Target, vacuolar protein-sorting-associated protein 25 from Schizosaccharomyces: MRVPSIYNFPPFFTRQLNDNTWHSQKAAWQMWILLWCRENRQTSITINPELLESSLLHNSTIHRTLPLSVFREIVEDMVKQNLAEWTEKRNPKDVFWVYWRSISEWGNMILKWLSDMGREGSICTFYELQEQYKEVDCLDEVLLHKVLELLMKKGNIELMKGSSGKYSGFKVLKA

Starting binder, a nanobody: DVQLVESGGGLVQPGGSLRLSCAASESISMYTIMAWYRQGPGEQRELVAVIFSTGRTVYADSVKGRFTISRDNAKNMVYLLMSNLRPEDTAVYYCNRGIGEPWGQGTQVTVSS

Computed backbone of the complex, before any changes:
Amino acid sequence: MRVPSIYNFPPFFTRQLNDNTWHSQKAAWQMWILLWCRENRQTSITINPELLESSLLHNSTIHRTLPLSVFREIVEDMVKQNLAEWTEKRNPKDVFWVYWRSISEWGNMILKWLSDMGREGSICTFYELQEQYKEVDCLDEVLLHKVLELLMKKGNIELMKGSSGKYSGFKVLKA
Amino acid sequence: DVQLVESGGGLVQPGGSLRLSCAASESISMYTIMAWYRQGPGEQRELVAVIFSTGRTVYADSVKGRFTISRDNAKNMVYLLMSNLRPEDTAVYYCNRGIGEPWGQGTQVTVSS
């Protein structure tokens, strides 16, 4: 994976005190987080001590690591900018979705796939969708449900419950 | 994937202005980030400007106060208005979603002293 040149600049790993410099640093970290998640096909991150050993926060070449407190500050701003979303509603918040593709973009990809495969009028399970359209297999169950809820709200599908009482499929109305 | 096509580059005198355009093959309203990068001869591609879906903008220090990024979601266009151009702004300029590959051809900006 090709890293941006600033990732090899040691001061990048120290929270800058000047507000203008900090805003630029924060944006660069957010761009790196998005790129890293896309390259690893990872739609969520858990904030825990093990993250400090990951190639996301730790540069082994220059021996620098971003502190978790600074990382949390960056993530809170990502949430305000709609680049991320906490999965938990109450503290502690440790798990967040990373929107290197937005919910709308994921939805549009699914609609295009349904159209290309001639699925209008048919029923598709969540399992079948992710087995047949591998591009979306990185979406966890909750995130997939959020994407499909957007499509239902737009009138493209109707969500369907399985025997367990949980949503597990959908009928394609208009792709 | 989306195709992003840059245009509007050219030869300009120091102190001059150019407006770069980036045409998208699909709706850009879905994108959380749009960005401009540039690459000078023998250099790595560097971030120039970012615009978030919220409308917030961020600029490289070297271009602050001289460059303005904007987006027009209705036209699927991203722009970079460049003013008070300097020879060191000479580069190929690329628009991108900020998440890496693929890159387009870019548009050449040459500021001749």
């Amino acid at each position: 994976m090709r890293v941006p040149s600033i990732y090899n600049f040691p001061p990048f790993f120290t929270r800058q005190l000047n507000d203008n410099t900090w805003h630029s640093q924060k944006a660069a970290w957010q761009m790196w987080i998005l790129l890293w998640c896309r390259e690893n096909r990872q739609t969520s991150i858990t904030i825990n001590p093990e993250l400090l050993e990951s190639s996301l926060l730790h540069n082994s070449t220059i021996h620098r690591t971003l502190p978790l407190s600074v990382f949390r500050e960056i993530v809170e701003d990502m949430v305000k900018q709609n680049l991320a979303e906490w999965t938990e509603k109450r503290n502690p918040k440790d798990v967040f979705w990373v929107y290197w593709r937005s919910i709308s973009e994921w939805g549009n990809m699914i609609l295009k796939w349904l159209s290309d495969m001639g699925r209008e009028g048919s029923i598709c399970t969540f399992y079948e969708l992710q087995e047949q359209y591998k591009e979306v297999d990185c979406l966890d169950e909750v995130l997939l449900h959020k994407v499909l809820e957007l499509l239902m709200k737009k009138g493209n599908i109707e969500l369907m419950k399985g025997s367990s009482g949980k949503y597990s499929g959908f009928k394609v109305l208009k792709a | 994937d989306v195709q992003l096509v840059e245009s509007g580059g050219g030869l300009v005198q120091p102190g001059g202005s150019l407006r770069l355009s980036c045409a998208a093959s699909e709706s850009i309203s879905m994108y959380t980030i749009m960005a401009w990068y540039r690459q000078g001869p023998g250099e790595q591609r560097e971030l120039v400007a970012v615009i978030f879906s919220t409308g917030r903008t961020v600029y490289a220090d070297s271009v602050k106060g001289r460059f303005t990024i904007s987006r027009d979601n209705a036209k699927n266009m991203v722009y970079l208005l460049m003013s008070n151009l300097r020879p060191e702004d000479t580069a190929v300029y690329y628009c991108n979603r900020g998440i890496g590959e693929p890159w387009g051809q870019g548009t050449q900006v040459t500021v001749s002293s």

The target site is largely helical. It includes nonpolar Met31, Leu34 and Leu35, charged Arg38, Asp77 and Glu105, and loop residues Leu83 and Tyr99 to Ser102. Residues are numbered sequentially along each chain, not by an antibody scheme. All structures and binding effects described here are computed predictions, not laboratory measurements.

## Step 1: position 100

Problem. Binder Gly100, in CDR3, grazes target Leu35 and Arg38. What does Gly100Ser do?

Solution. It is predicted to be severely damaging and is discarded. The model cannot place the binder reliably, perhaps because the loop needs glycine's flexibility or small size.

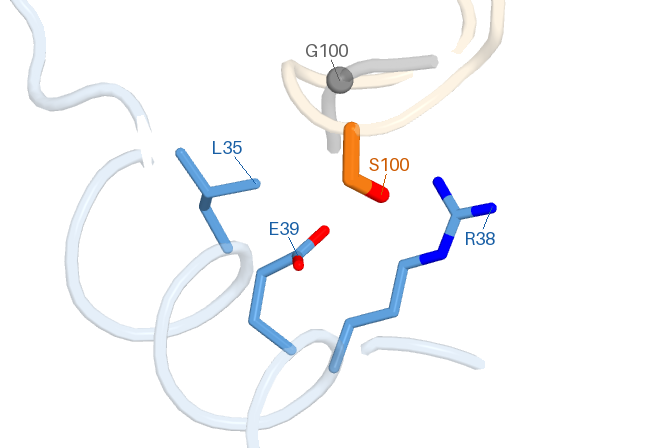
Gly100Ser, overlaid on the earlier pose near target Leu35, Arg38 and Glu39, with the old side chain gray, the new one orange and target residues blue. The close-ups each come from a single predicted structure, whose polar contacts are dashed; only those that persist from model to model count as bonds in the text.

## Step 2: positions 32 and 99

Problem. Binder Thr32, in CDR1, touches target Leu83 and hydrogen-bonds to the target's Tyr99 backbone. Binder Ile99, in CDR3, touches target Leu34 and Arg38, its backbone hydrogen-bonding to the latter. How do Thr32Val and Ile99Phe fare together?

Solution. The modelled interface improves, and both are kept. The binder shifts and both hydrogen bonds disappear. Val32 makes only light contacts, while Phe99 lies against target Leu34, Leu35 and Arg38, and binder Phe52 gains target Gln30, Met31 and Leu34. Broader nonpolar contact may be responsible, but this step cannot credit either mutation alone.

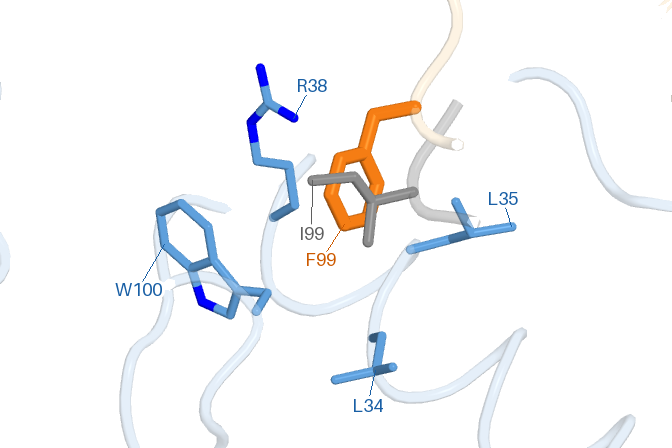
Ile99Phe with target Leu34, Leu35, Arg38 and Trp100.

## Step 3: positions 57 and 99

Problem. Binder Thr57, in CDR2, brushes target Ala27, and binder Phe99 rests on target Leu34, Leu35 and Arg38. What follows from Thr57Gln with Phe99Trp?

Solution. The pair is predicted to be very harmful and is dropped. No dependable binding position emerges. Tryptophan may be too bulky, though glutamine could equally be responsible.

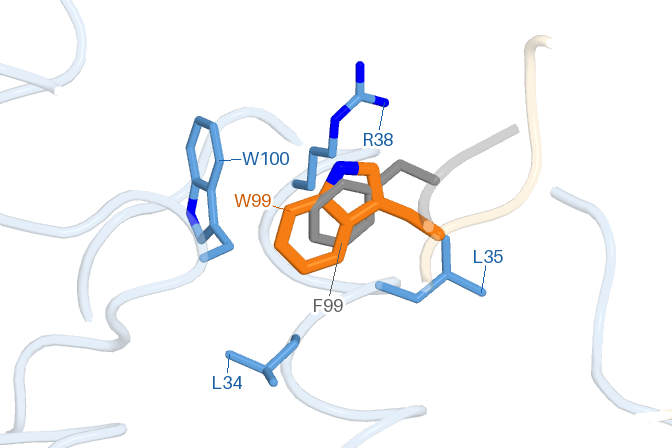
Phe99Trp with target Leu34, Leu35, Arg38 and Trp100.

## Step 4: position 56

Problem. Binder Arg56, in CDR2, forms a salt bridge with target Asp77 and a hydrogen bond with Gln30. What is the effect of Arg56Asn?

Solution. The modelled interaction gets weaker, so arginine stays. Asn56 and binder Thr54 both hydrogen-bond to target Gln81, but these neutral bonds apparently cannot replace arginine's reach and charge pairing.

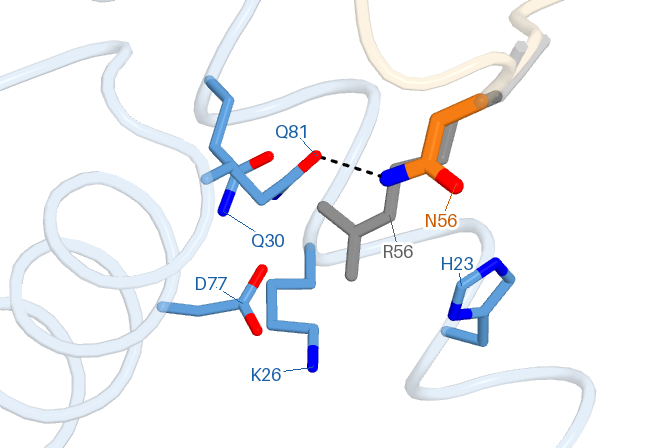
Arg56Asn with target His23, Lys26, Gln30, Asp77 and Gln81.

## Step 5: positions 57 and 97

Problem. Binder Thr57 lightly touches target Ala27. Binder Arg97, in CDR3, forms a salt bridge with target Glu105 near the like-charged Arg101. How does Thr57Asn with Arg97Tyr perform?

Solution. This combination is predicted to be strongly deleterious, and neither mutation is retained. The binder's placement becomes uncertain. Losing the charge at 97 is a plausible cause, but the two effects cannot be separated.

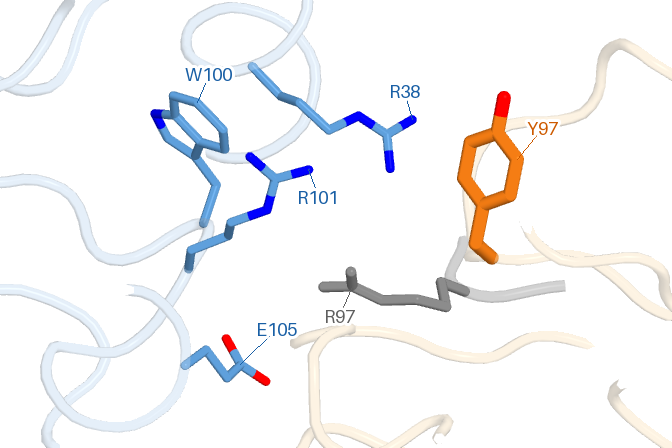
Arg97Tyr with target Arg38, Trp100, Arg101 and Glu105.

## Step 6: position 33

Problem. Binder Ile33, in CDR1, only skims target Leu34 and Leu35. Does Ile33Leu matter?

Solution. It is predicted to be advantageous and joins the best design so far. Leu33 sits firmly against target Leu34. Leucine branches farther from the backbone than isoleucine, which probably brings its bulk closer to the helix.

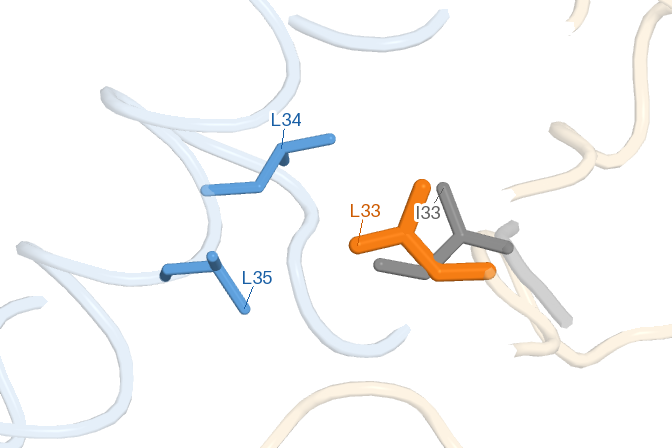
Ile33Leu with target Leu34 and Leu35.

## Step 7: position 99

Problem. Binder Phe99 contacts target Leu34, Leu35, Arg38 and Trp100. What happens with the reversion Phe99Ile?

Solution. The modelled interface deteriorates, and phenylalanine remains. The binder shifts, and Ile99 regains its backbone hydrogen bond to target Arg38 but leaves both leucines. Binder Leu33 and Phe52 also lose contacts on that helix. The broad ring seems to be worth more than the hydrogen bond.

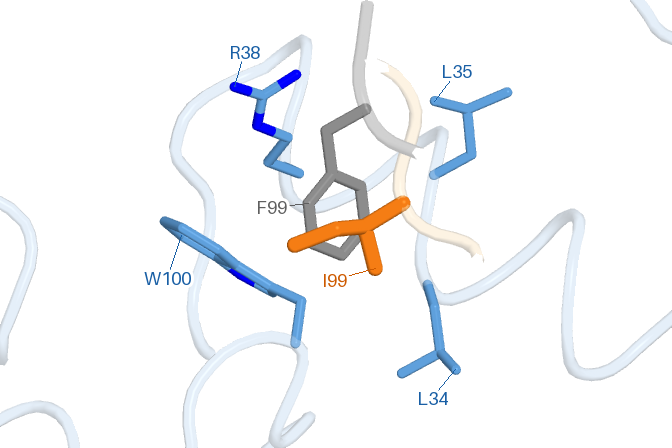
Phe99Ile with target Leu34, Leu35, Arg38 and Trp100.

## Step 8: position 50

Problem. Binder Val50, in CDR2, sits against target Met31. What comes of adding one carbon with Val50Ile?

Solution. The modelled interaction gets much weaker, so valine stays. Ile50 still touches target Met31, but binder Leu33 trades target Leu34 for Met31, and binder Phe52 loses target Gln30 and Met31. The extra bulk probably disturbs a snug fit.

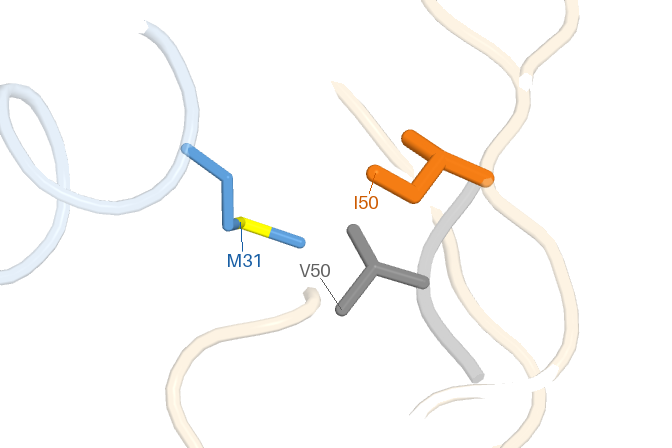
Val50Ile with target Met31.

## Step 9: position 52

Problem. Binder Phe52, in CDR2, presses on target Gln30, Met31, Leu34 and Leu83. How does Phe52Leu fare?

Solution. It is predicted to be highly beneficial and is carried forward. Leu52 itself makes only light contacts. However, binder Leu33 gains target Leu35, Thr54 gains Leu83 and Met30 gains Ser104, although binder Phe99 loses Leu35. The smaller side chain may let its neighbors settle against the target.

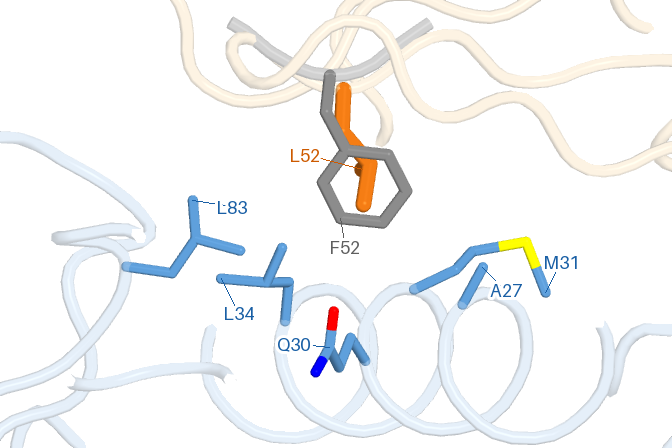
Phe52Leu with target Ala27, Gln30, Met31, Leu34 and Leu83.

## Step 10: position 99

Problem. Binder Phe99 now lies against target Arg38, Trp100 and Arg101. What does the hydroxyl of Phe99Tyr change?

Solution. The mutation is predicted to be harmful and is set aside. Tyr99 hydrogen-bonds to the target's Trp100 backbone but loses Arg101, and binder Met30 leaves target Ser104. Accommodating the hydroxyl may cost more than the bond returns.

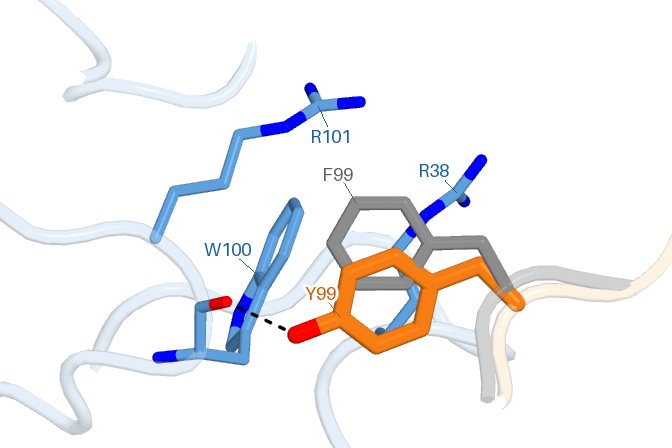
Phe99Tyr with target Arg38, Trp100 and Arg101.

## Step 11: position 53

Problem. Binder Ser53, in CDR2, grazes target Leu83. What is the result of Ser53Thr?

Solution. It is predicted to be neutral, and the best design so far keeps serine. Thr53 touches target Leu83 just as lightly, so its methyl seems to add little. A hydrogen bond between binder Gln44 and target Arg2 disappears without evident net cost.

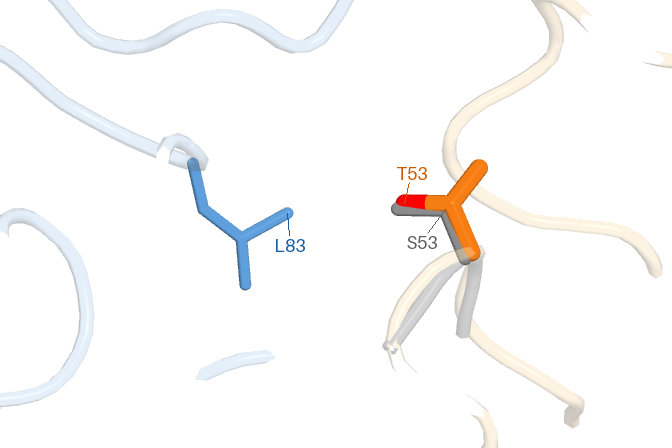
Ser53Thr with target Leu83.

## Step 12: position 97

Problem. Binder Arg97 pairs with target Glu105 while lying close to positive Arg101. How does Arg97His do?

Solution. The modelled interface deteriorates sharply, so arginine remains. His97, shorter and mostly uncharged, makes no lasting target contact. The salt bridge appears to outweigh any repulsion from target Arg101.

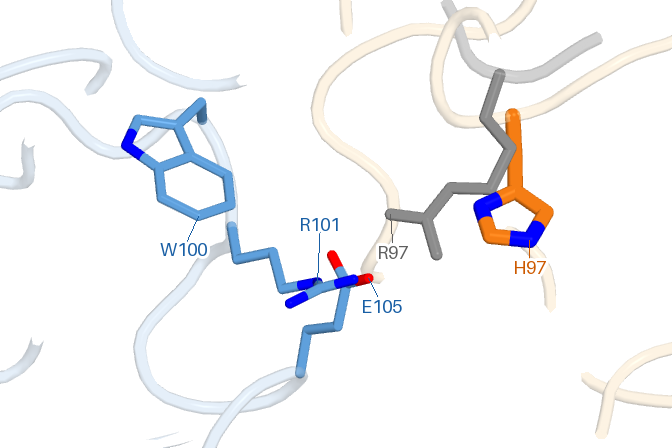
Arg97His with target Trp100, Arg101 and Glu105.

## Step 13: positions 53 and 97

Problem. Binder Ser53 brushes target Leu83, and binder Arg97 pairs with target Glu105. What do Ser53Leu and Arg97Leu do together?

Solution. They are predicted to be very damaging and are discarded. Neither leucine holds onto the target. Given the histidine result, the missing salt bridge is a likely cause, though Ser53Leu may contribute.

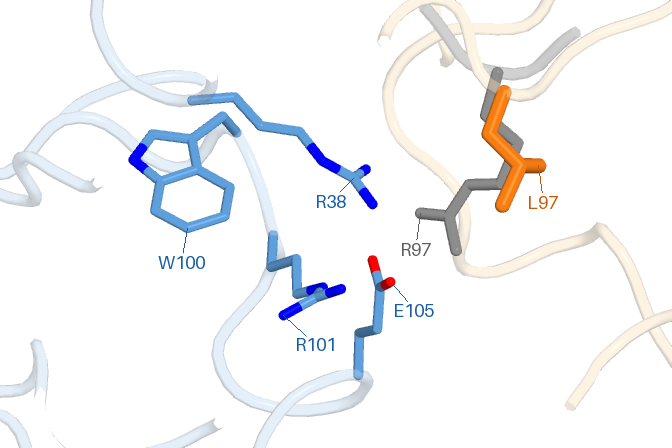
Arg97Leu with target Arg38, Trp100, Arg101 and Glu105.

## Step 14: position 98

Problem. Binder Gly98, in CDR3, lightly touches target Leu35 and Arg38. What follows from Gly98Asn?

Solution. The modelled interaction gets far weaker, and glycine stays. Asn98 hydrogen-bonds to target Glu105, but binder Phe99 swaps target Trp100 and Arg101 for Leu35, which binder Leu33 loses. A side chain here probably reshapes the loop.

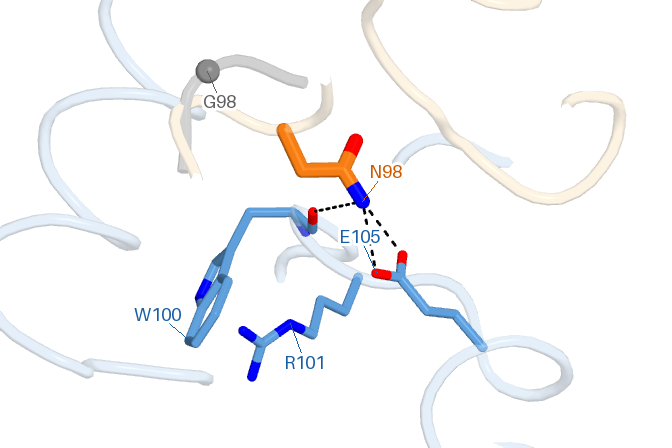
Gly98Asn, with the old binder overlaid on the new pose, near target Trp100, Arg101 and Glu105.

## Step 15: position 58

Problem. Binder Val58, in CDR2, contacts target Ala27, Ala28 and Met31. What is the effect of Val58Tyr?

Solution. It is predicted to be strongly deleterious and is dropped. Tyr58 reaches target Ile6 but loses Ala27, and binder Gln44 loses its hydrogen bond to target Arg2. The ring may be too large for this close approach, though the contacts do not explain so large a decline.

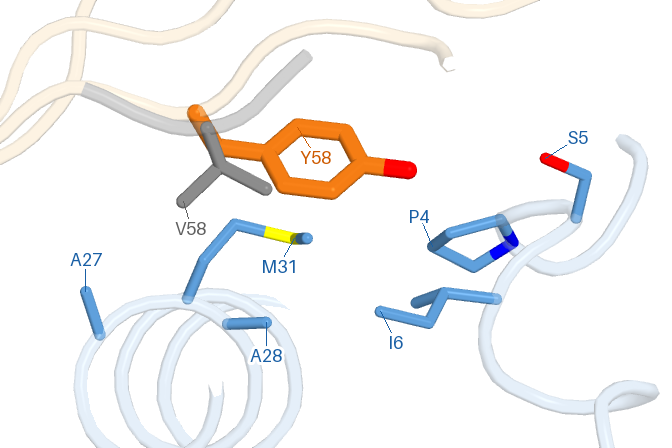
Val58Tyr with target Pro4, Ser5, Ile6, Ala27, Ala28 and Met31.

## What the target wants

The best design overall carries Thr32Val, Ile33Leu, Phe52Leu and Ile99Phe. Its modelled interface is confidently placed and much improved over the start.

Final sequence: DVQLVESGGGLVQPGGSLRLSCAASESISMYVLMAWYRQGPGEQRELVAVILSTGRTVYADSVKGRFTISRDNAKNMVYLLMSNLRPEDTAVYYCNRGFGEPWGQGTQVTVSS

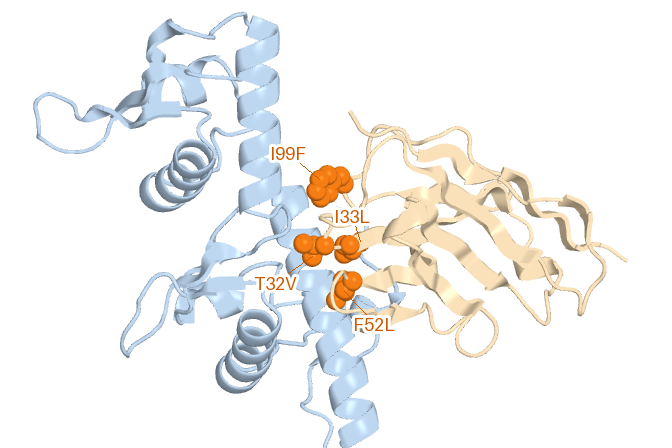
The final complex, with the target pale blue, the binder pale orange and side chains that differ from the start as orange spheres.

The predictions favor modest nonpolar side chains along the target helix from Ala27 to Leu35. Binder Val32 and Leu33 meet target Leu34, with Leu33 also covering Leu35. Binder Leu47, Val50 and Val58 gather around target Met31, and leucine suits binder position 52 better than phenylalanine. At binder position 99, phenylalanine is preferred to isoleucine or tyrosine and rests against target Arg38, Trp100 and Arg101.

The predictions also favor two salt bridges, from binder Arg56 to target Asp77 and from binder Arg97 to target Glu105, along with glycines at binder positions 98 and 100. They weigh against removing either arginine, replacing those glycines, enlarging Val50 or Val58, or giving up packing or a salt bridge to gain a hydrogen bond.